# Fitting a helical minibinder to a CopY family transcriptional regulator

The site on this CopY family transcriptional regulator poses a problem of mixed chemistry. Exposed aliphatic and aromatic side chains sit beside charged residues and accessible backbone groups, so a binder has to cover the greasy surface while leaving its polar neighbors satisfied. The candidate here is a 91-residue minibinder. All structures are computer models, and all binding effects are predicted from them rather than measured.

Target sequence: MRLQDTVRLSAAGAGMLLGDLEHRVLEAAWSVGRPATARELHDRVARTHDVVYITTVTVANRLVEKGILRRAKQDDVYHYSATASREQFAEHASRHVVQRIVELGSTAVAASLVDVLAERDPEQLAELGRLVRRKLKERGSDDER

Starting binder: SGTLTREEFRRAYRRMPPEFRALARRYARRLRASDDQDGVMERFQEDLVELQDELGSPEMEEFIRRLYAFLQHNPDGEAQFTRMMIDVVLQ

Modelled complex:
Amino acid sequence: MRLQDTVRLSAAGAGMLLGDLEHRVLEAAWSVGRPATARELHDRVARTHDVVYITTVTVANRLVEKGILRRAKQDDVYHYSATASREQFAEHASRHVVQRIVELGSTAVAASLVDVLAERDPEQLAELGRLVRRKLKERGSDDER
Amino acid sequence: SGTLTREEFRRAYRRMPPEFRALARRYARRLRASDDQDGVMERFQEDLVELQDELGSPEMEEFIRRLYAFLQHNPDGEAQFTRMMIDVVLQ
């Protein structure tokens, strides 16, 4: 796998790996609920994060390059919107994380995931364990073979 | 460092691509003529980022990085930079 191919694959699924400011800009885009100007994005981000306007513009355009936002010009002003809903983005990000765990095949990565879940949501970890056991039993079909 | 003096901007301006100088002249005139300087400065910043994305100029990249730092560390930095644009570009 070429490095260039690896970068392209990770960009589409990088939702879980967005930097803090990128995530805040994306959340701002969802919060506006319609195509938003950079000013509208910035006003939301700046309520809770100390950034200057040109930084918000740079980040928004980077998200457009990544395919996470789209933009269009209306009356000489760019308007931004998310290319997917919060739910769709969360689903794609979750799939990407799982794919990377599977591709790495590393027990260390899997152990780290289990440790994080155990710390943050032990009941969800317990449910994951039940689902894993059920899936394995369905495929293994009774130890005969 | 988070500083950007008028003289530093003048030196950087002389070294910029022609496309930047044309953009800067257009916006400096608009800034001088407008009663909405904040809005005009926002449009300039948007077009500046887009121009750098298109050109990939090392000189512009360095200037934009300095501009980010200046604006981040100076609460009235946009107003100060507006004055620099008018004074340096339209001299």

Binder helix 3 lies across target Tyr53, Ile54 and Val57, flanked by salt bridges to target Arg39 and Arg71. Helix 4 meets the target loop running from Asp50 to Val52. Every mutation is in the binder, and each mutant is built on and compared with the running best, initially the starting design.

## Helix 3 around target Tyr53

The first mutation, p.Arg43Ser, shortens a helix 3 arginine that only grazes target Tyr53 and Val77. The mutant is predicted to bind more weakly. It cannot be placed reliably on the target, and the arginine's faint contacts do not explain the loss.

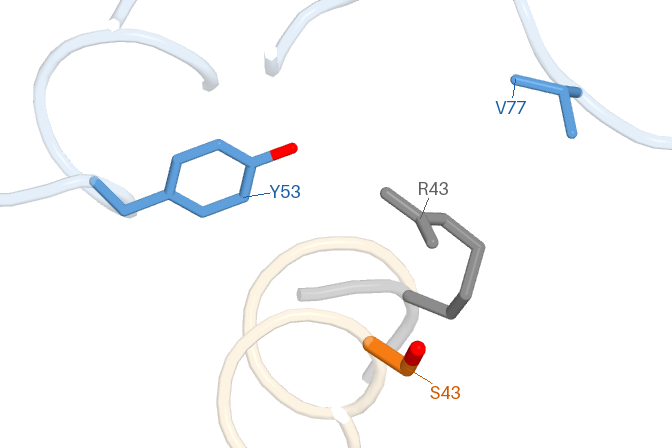
The p.Arg43Ser site, with the old side chain gray, the new one orange, and target Tyr53 and Val77 blue. Throughout, dashed lines are the polar contacts of just the one model drawn; only those that persist from model to model count as bonds in the text.

Next, p.Glu42Tyr, p.Arg43Lys and p.Leu67Ile come together. Binder Glu42 pairs with target Arg39 and rests against Tyr53, while binder Arg43 and Leu67 (helix 4) make only glancing contact. The result is a large predicted loss, with no dependable pose. Removing the salt bridge is a plausible cause, though no mutation is isolated.

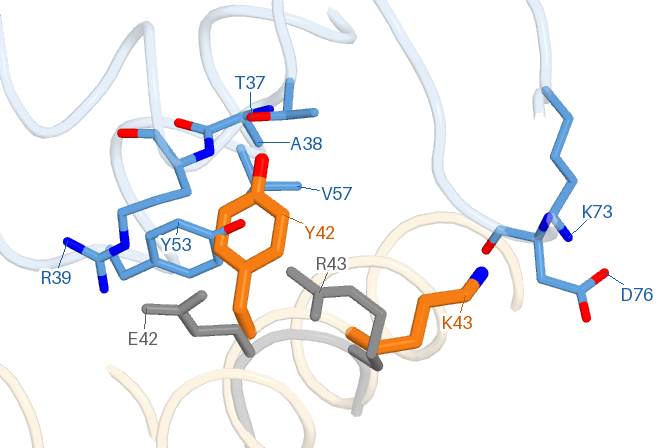
Mutations p.Glu42Tyr and p.Arg43Lys overlaid on the earlier pose, near target Arg39, Tyr53 and Asp76.

With p.Gln45Leu, the change falls on a glutamine that lies against target Tyr53 and Ile54 and hydrogen-bonds to the Ile54 backbone. Predicted binding diminishes sharply, and the pose is uncertain. Leucine has similar bulk but no amide, which suggests that the hydrogen bond matters.

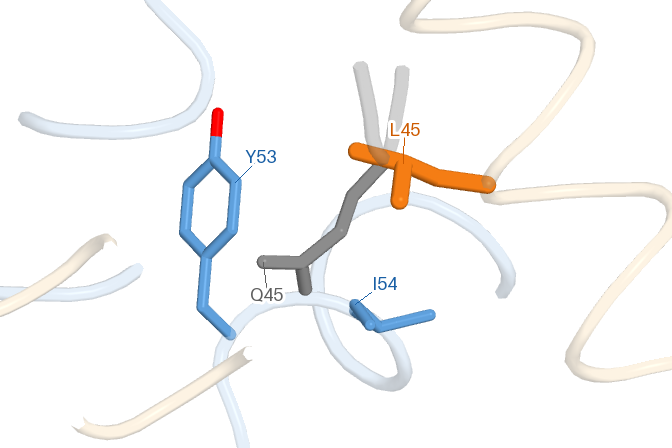
The p.Gln45Leu site beside target Tyr53 and Ile54.

Binder Glu46 hydrogen-bonds to target Tyr53 and touches Val57, and p.Glu46Met trades its carboxylate for a thioether. This mutant is predicted to bind far more weakly. No clear pose emerges, but the likely cost is that the target tyrosine loses a good hydrogen-bond acceptor.

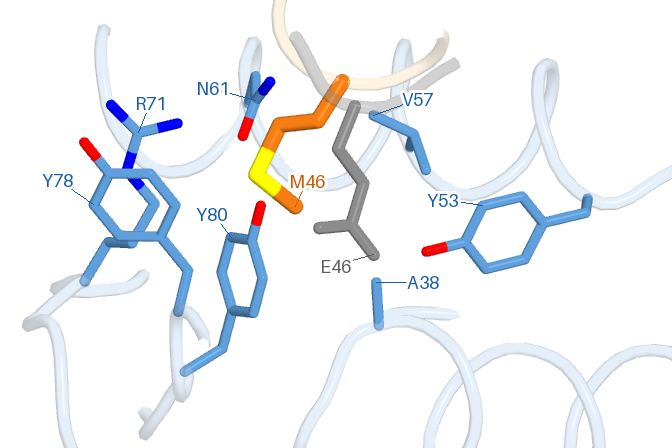
The p.Glu46Met site among target Tyr53, Val57 and Tyr78.

Another mutant combines p.Glu42Leu, p.Gln72Asn and p.Glu78Asp. Binder Glu42 holds the bridge to target Arg39, binder Gln72 on helix 4 bonds to the target Asp50 backbone, and Glu78 on helix 5 has no steady partner. A large predicted loss follows, without a reliable pose. The missing charge or the shorter amide could be responsible.

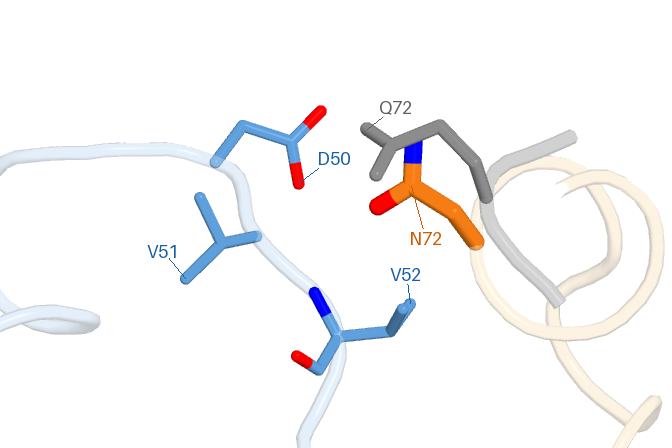
Mutation p.Gln72Asn overlaid on the earlier pose, by target Asp50, Val51 and Val52.

The set p.Arg43Phe, p.Gln45Met and p.Glu46Phe puts hydrophobic side chains in place of polar ones bordering target Tyr53. It is predicted to diminish binding greatly. The complex is poorly defined, perhaps because binder positions 45 and 46 both give up their hydrogen-bonding groups.

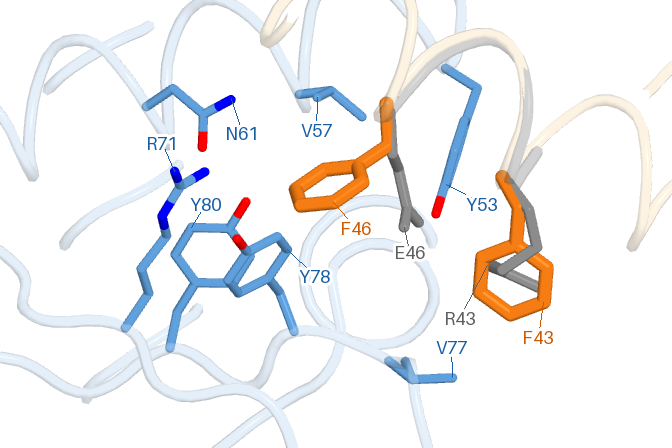
Mutations p.Glu46Phe and p.Arg43Phe on the earlier pose, near target Tyr53, Val77 and Tyr78.

In p.Glu42Trp, p.Glu46Trp and p.Val49Met, larger residues replace the glutamates facing target Arg39 and Tyr53 and the valine covering target Ile54 and Val57. Predicted binding is much weaker, and no placement is trustworthy. Lost polar contacts and crowding may both contribute.

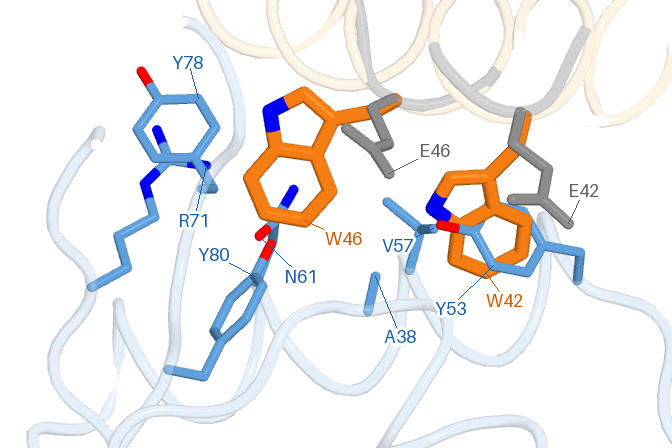
Mutations p.Glu46Trp and p.Glu42Trp on the earlier pose, with target Ala38, Tyr53 and Val57.

## The flanks at target Val52 and Arg71

On helix 4, p.Leu71Phe enlarges a leucine that leans on target Val52. Predicted binding is essentially unchanged, so leucine stays. The ring keeps that contact and also reaches target Ile54, suggesting room for extra bulk but little reward for it.

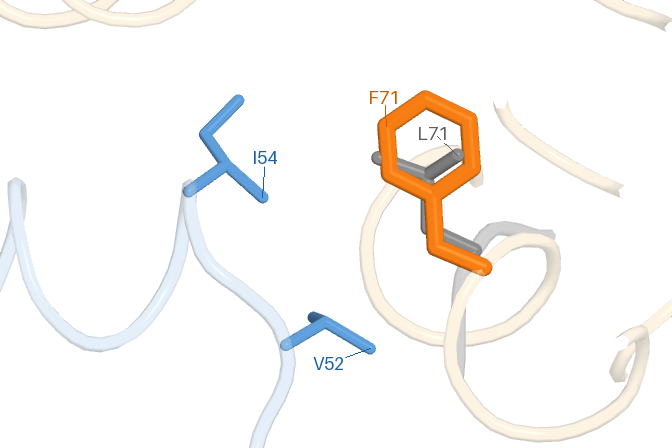
The p.Leu71Phe site next to target Val52 and Ile54.

The next mutant carries p.Glu46Tyr, p.Glu50Tyr and p.Tyr68Trp. Binder Glu46 bonds to target Tyr53, binder Glu50 salt-bridges to target Arg71 and bonds to Tyr78, and binder Tyr68 skims target Val52 and Ile54. The predicted loss is large. With the pose unresolved, one can only suspect that big rings substitute poorly for the carboxylates.

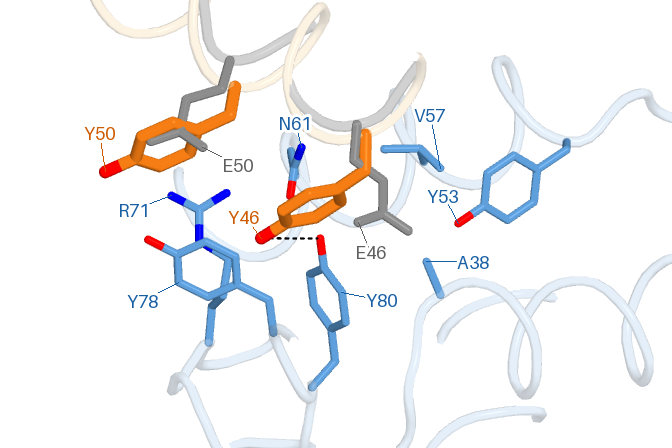
Mutations p.Glu46Tyr and p.Glu50Tyr facing target Tyr53, Arg71 and Tyr78.

Alone, p.Glu50Asn turns that partner of target Arg71 and Tyr78 into a shorter, neutral amide. The mutant is predicted to bind more tightly and becomes the running best. Binder Asn50 hydrogen-bonds to target Asn61 and Arg71, so a compact amide apparently fits here better than the salt bridge does.

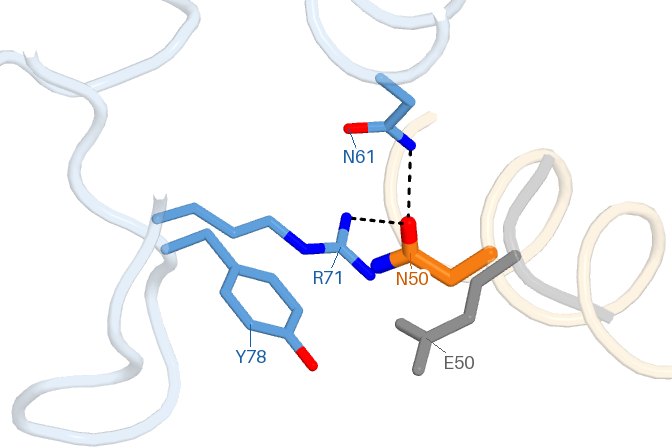
The p.Glu50Asn site with target Asn61, Arg71 and Tyr78.

On this background, p.Glu46Phe replaces a glutamate that both bonds to and lies against target Tyr53. Predicted binding falls steeply, leaving no convincing pose. As with methionine, nonpolar surface seems unable to stand in for an acceptor.

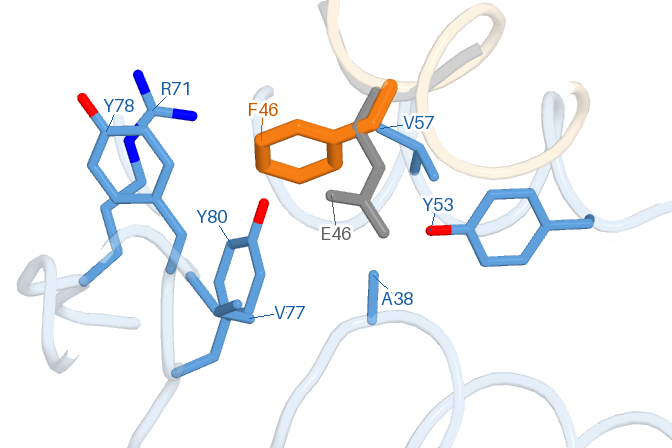
The p.Glu46Phe site near target Tyr53, Val57 and Tyr78.

Binder Gln72 now hydrogen-bonds to the backbone and side chain of target Asp50 and touches Val52. Changing it by p.Gln72Tyr brings a large predicted loss. The new contacts are uncertain, but a rigid ring probably cannot follow the loop as a flexible amide does.

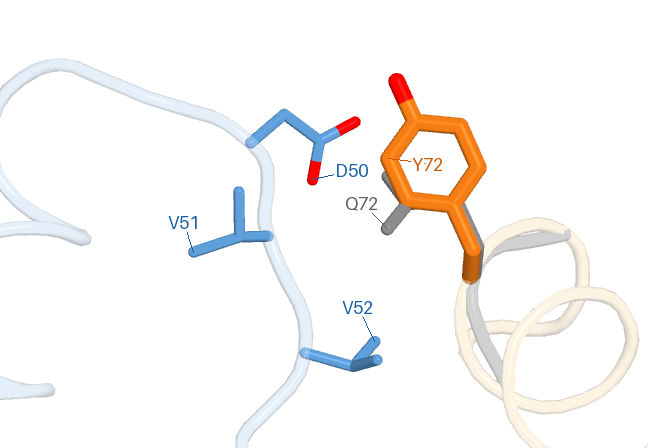
Mutation p.Gln72Tyr on the earlier pose, beside target Asp50, Val51 and Val52.

## Along the target helix from Tyr53 to Glu65

Mutations p.Val49Phe, p.Asn50Asp and p.Tyr68Leu arrive together. Binder Val49 covers target Ile54, Val57 and Thr58, binder Asn50 bonds to target Asn61 and Arg71, and binder Tyr68 meets target Ile54 and bonds to Thr58. The mutant is predicted to bind much more weakly and lacks a settled pose. Phenylalanine may be too large for position 49, although the other changes could share the blame.

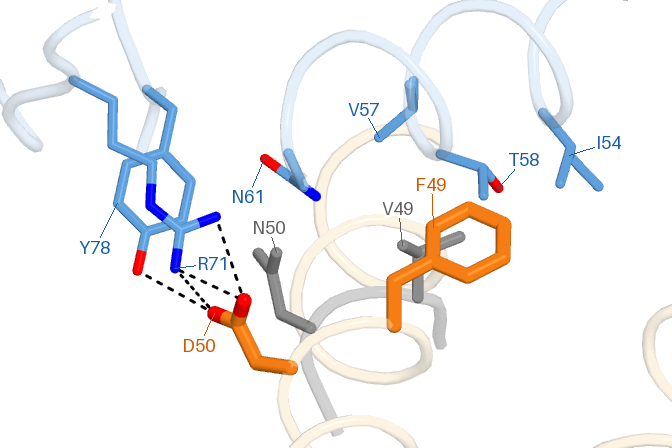
Mutations p.Val49Phe and p.Asn50Asp opposite target Ile54, Val57, Asn61 and Arg71.

The combination p.Val49Ile, p.Asp53Leu and p.Tyr68Ile revisits those binder positions over target Ile54 and replaces a helix 3 aspartate that hydrogen-bonds to target Asn61. It gives a large predicted gain, and all three mutations carry forward. Both isoleucines contact target Ile54, binder Ile49 also meets target Val57, and binder Leu53 rests on target Asn61. Elsewhere, binder Gln72 gains a bond to the target Val52 backbone, while binder Asn50 loses its bond to target Asn61. Aliphatic side chains of moderate size may seat the helices better, but the credit cannot be divided.

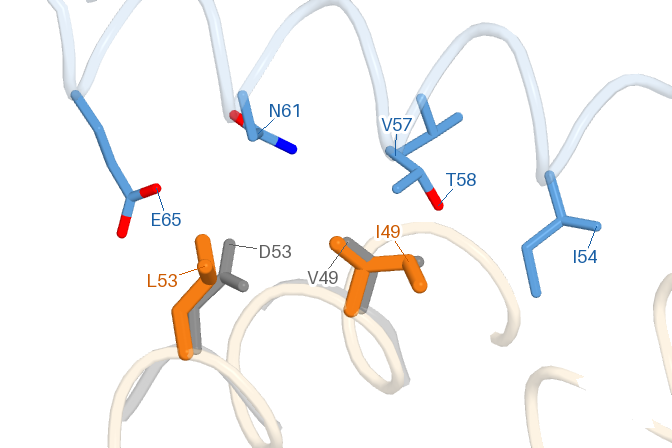
Mutations p.Val49Ile and p.Asp53Leu along target Ile54, Val57 and Asn61.

Next come p.Gln45Ile, p.Glu46Gln and p.Leu71Met, at residues that engage the target's Ile54 backbone, Tyr53 and Val52, respectively. Together they are predicted to diminish binding severely. Binder Gln46 still bonds to target Tyr53, and binder Met71 still touches target Val52. Binder Ile45 spreads over target Tyr53, Ile54 and Val57, and binder Leu67 settles against target Ile54. The backbone hydrogen bond from position 45 is gone, however, and the earlier leucine result makes that the leading suspect.

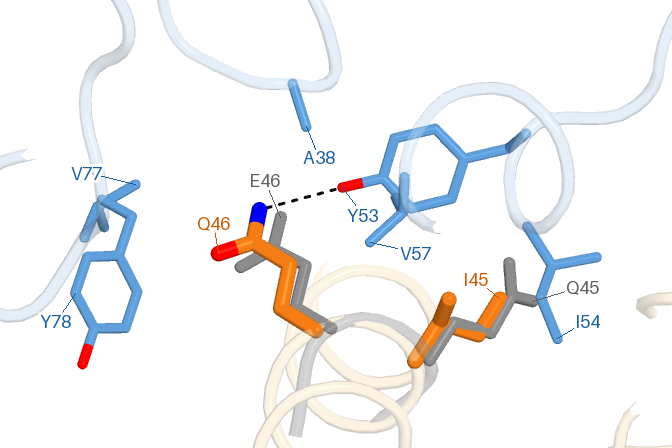
Mutations p.Gln45Ile and p.Glu46Gln against target Tyr53, Ile54 and Val57.

With p.Glu42Val, p.Glu46Asp and p.Ile64Glu, the partners of target Arg39 and Tyr53 change, along with a helix 4 isoleucine that brushes target Ile54. Much weaker binding is predicted, with no secure placement. Losing the salt bridge or putting a charge near the hydrophobic patch could account for it, and the aspartate's own effect is not separable.

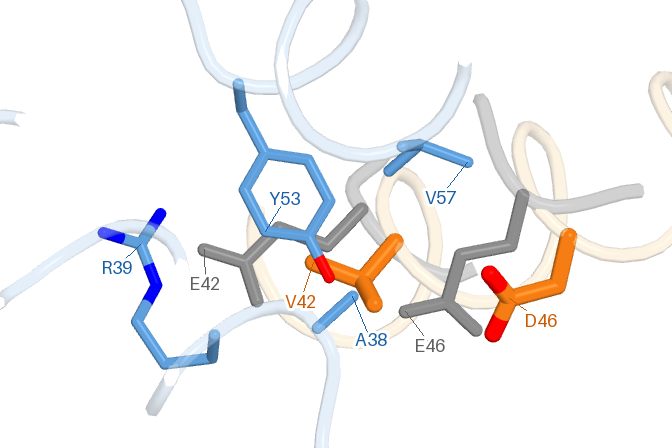
Mutations p.Glu46Asp and p.Glu42Val on the earlier pose, near target Arg39 and Tyr53.

Another mutant joins p.Asn50Glu, p.Ile68Leu and p.Gln72Met. The old residues respectively bond to target Arg71, cover target Ile54, and bond to the target backbone at Asp50 and Val52. The outcome is a heavy predicted loss and an indistinct pose. Undoing the favorable asparagine and removing the loop's amide partner are both likely costs.

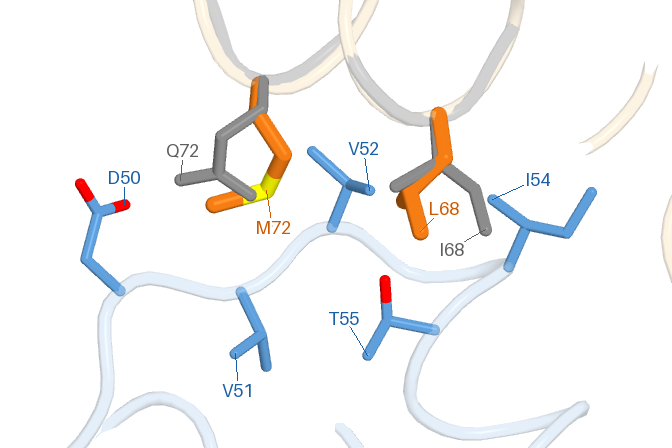
Mutations p.Gln72Met and p.Ile68Leu on the earlier pose, with target Asp50, Val52 and Ile54.

Along helix 3, p.Leu48Ile, p.Ile49Trp and p.Leu53His alter a marginal contact with target Ile54, the cover over target Ile54 and Val57, and the contact with target Asn61. This mutant is predicted to bind far more weakly. Its geometry is unclear, though an oversized tryptophan would fit the losses in mutants with methionine or phenylalanine at position 49.

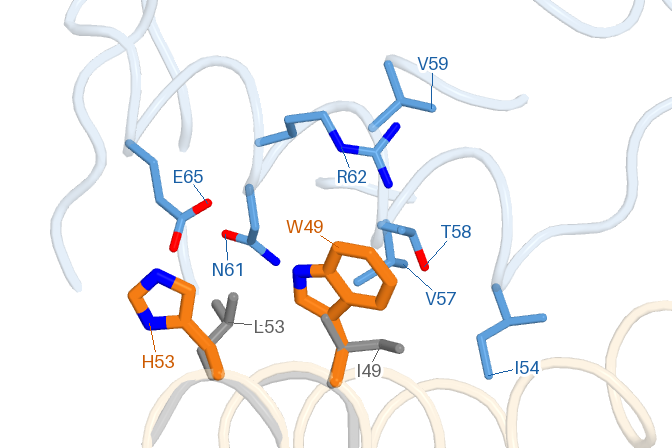
Mutations p.Ile49Trp and p.Leu53His on the earlier pose, over target Ile54, Val57 and Asn61.

In p.Glu46Asp, p.Leu53Met and p.Leu67Ile, the outgoing residues respectively bond to target Tyr53, rest on target Asn61 and graze target Ile54. The combination is predicted to boost binding and becomes the running best. Binder Asp46 keeps the tyrosine hydrogen bond, and binder Met53 stretches across target Asn61, Val64, Glu65 and Arg71. Binder Ile67 has no lasting contact, while binder Glu42 adds packing against target Arg39. Methionine's reach is an attractive explanation, but no mutant tests it alone.

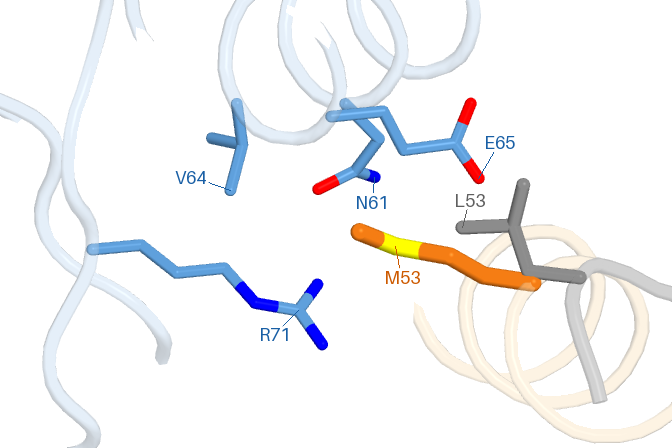
The p.Leu53Met site with target Asn61, Val64, Glu65 and Arg71.

## The whole interface

The best design overall carries p.Glu46Asp, p.Val49Ile, p.Glu50Asn, p.Asp53Met, p.Leu67Ile and p.Tyr68Ile. It is predicted to bind far more tightly than the start, and its interface is modelled with confidence.

Final binder: SGTLTREEFRRAYRRMPPEFRALARRYARRLRASDDQDGVMERFQDDLINLQMELGSPEMEEFIRRIIAFLQHNPDGEAQFTRMMIDVVLQ

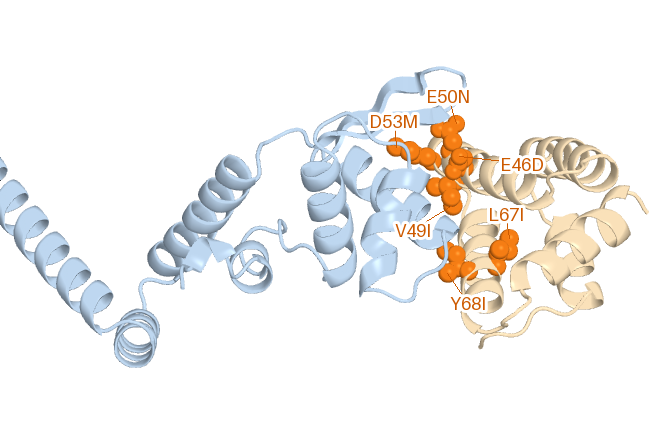
The final complex, with the target pale blue, the binder pale orange, and side chains that differ from the start as orange spheres.

The predictions favor a binder with an aliphatic center. Isoleucines at binder positions 49 and 68 cover target Ile54, and methionine at binder position 53 extends the contact toward target Val64 and Glu65, although these choices are supported only in combinations. At position 71, leucine and phenylalanine serve about equally against target Val52.

Around that center, the models favor specific polar partners: Gln45 for the target Ile54 backbone, a carboxylate at position 46 for target Tyr53, Asn50 for target Arg71, and Gln72 for the backbone of the target loop. Glu42 opposite target Arg39 also appears worth keeping, as does the peripheral binder Arg43. The predictions argue against trading the hydrogen bonds at binder positions 45, 46 and 72 for hydrophobic bulk and, less directly, against large rings at position 49.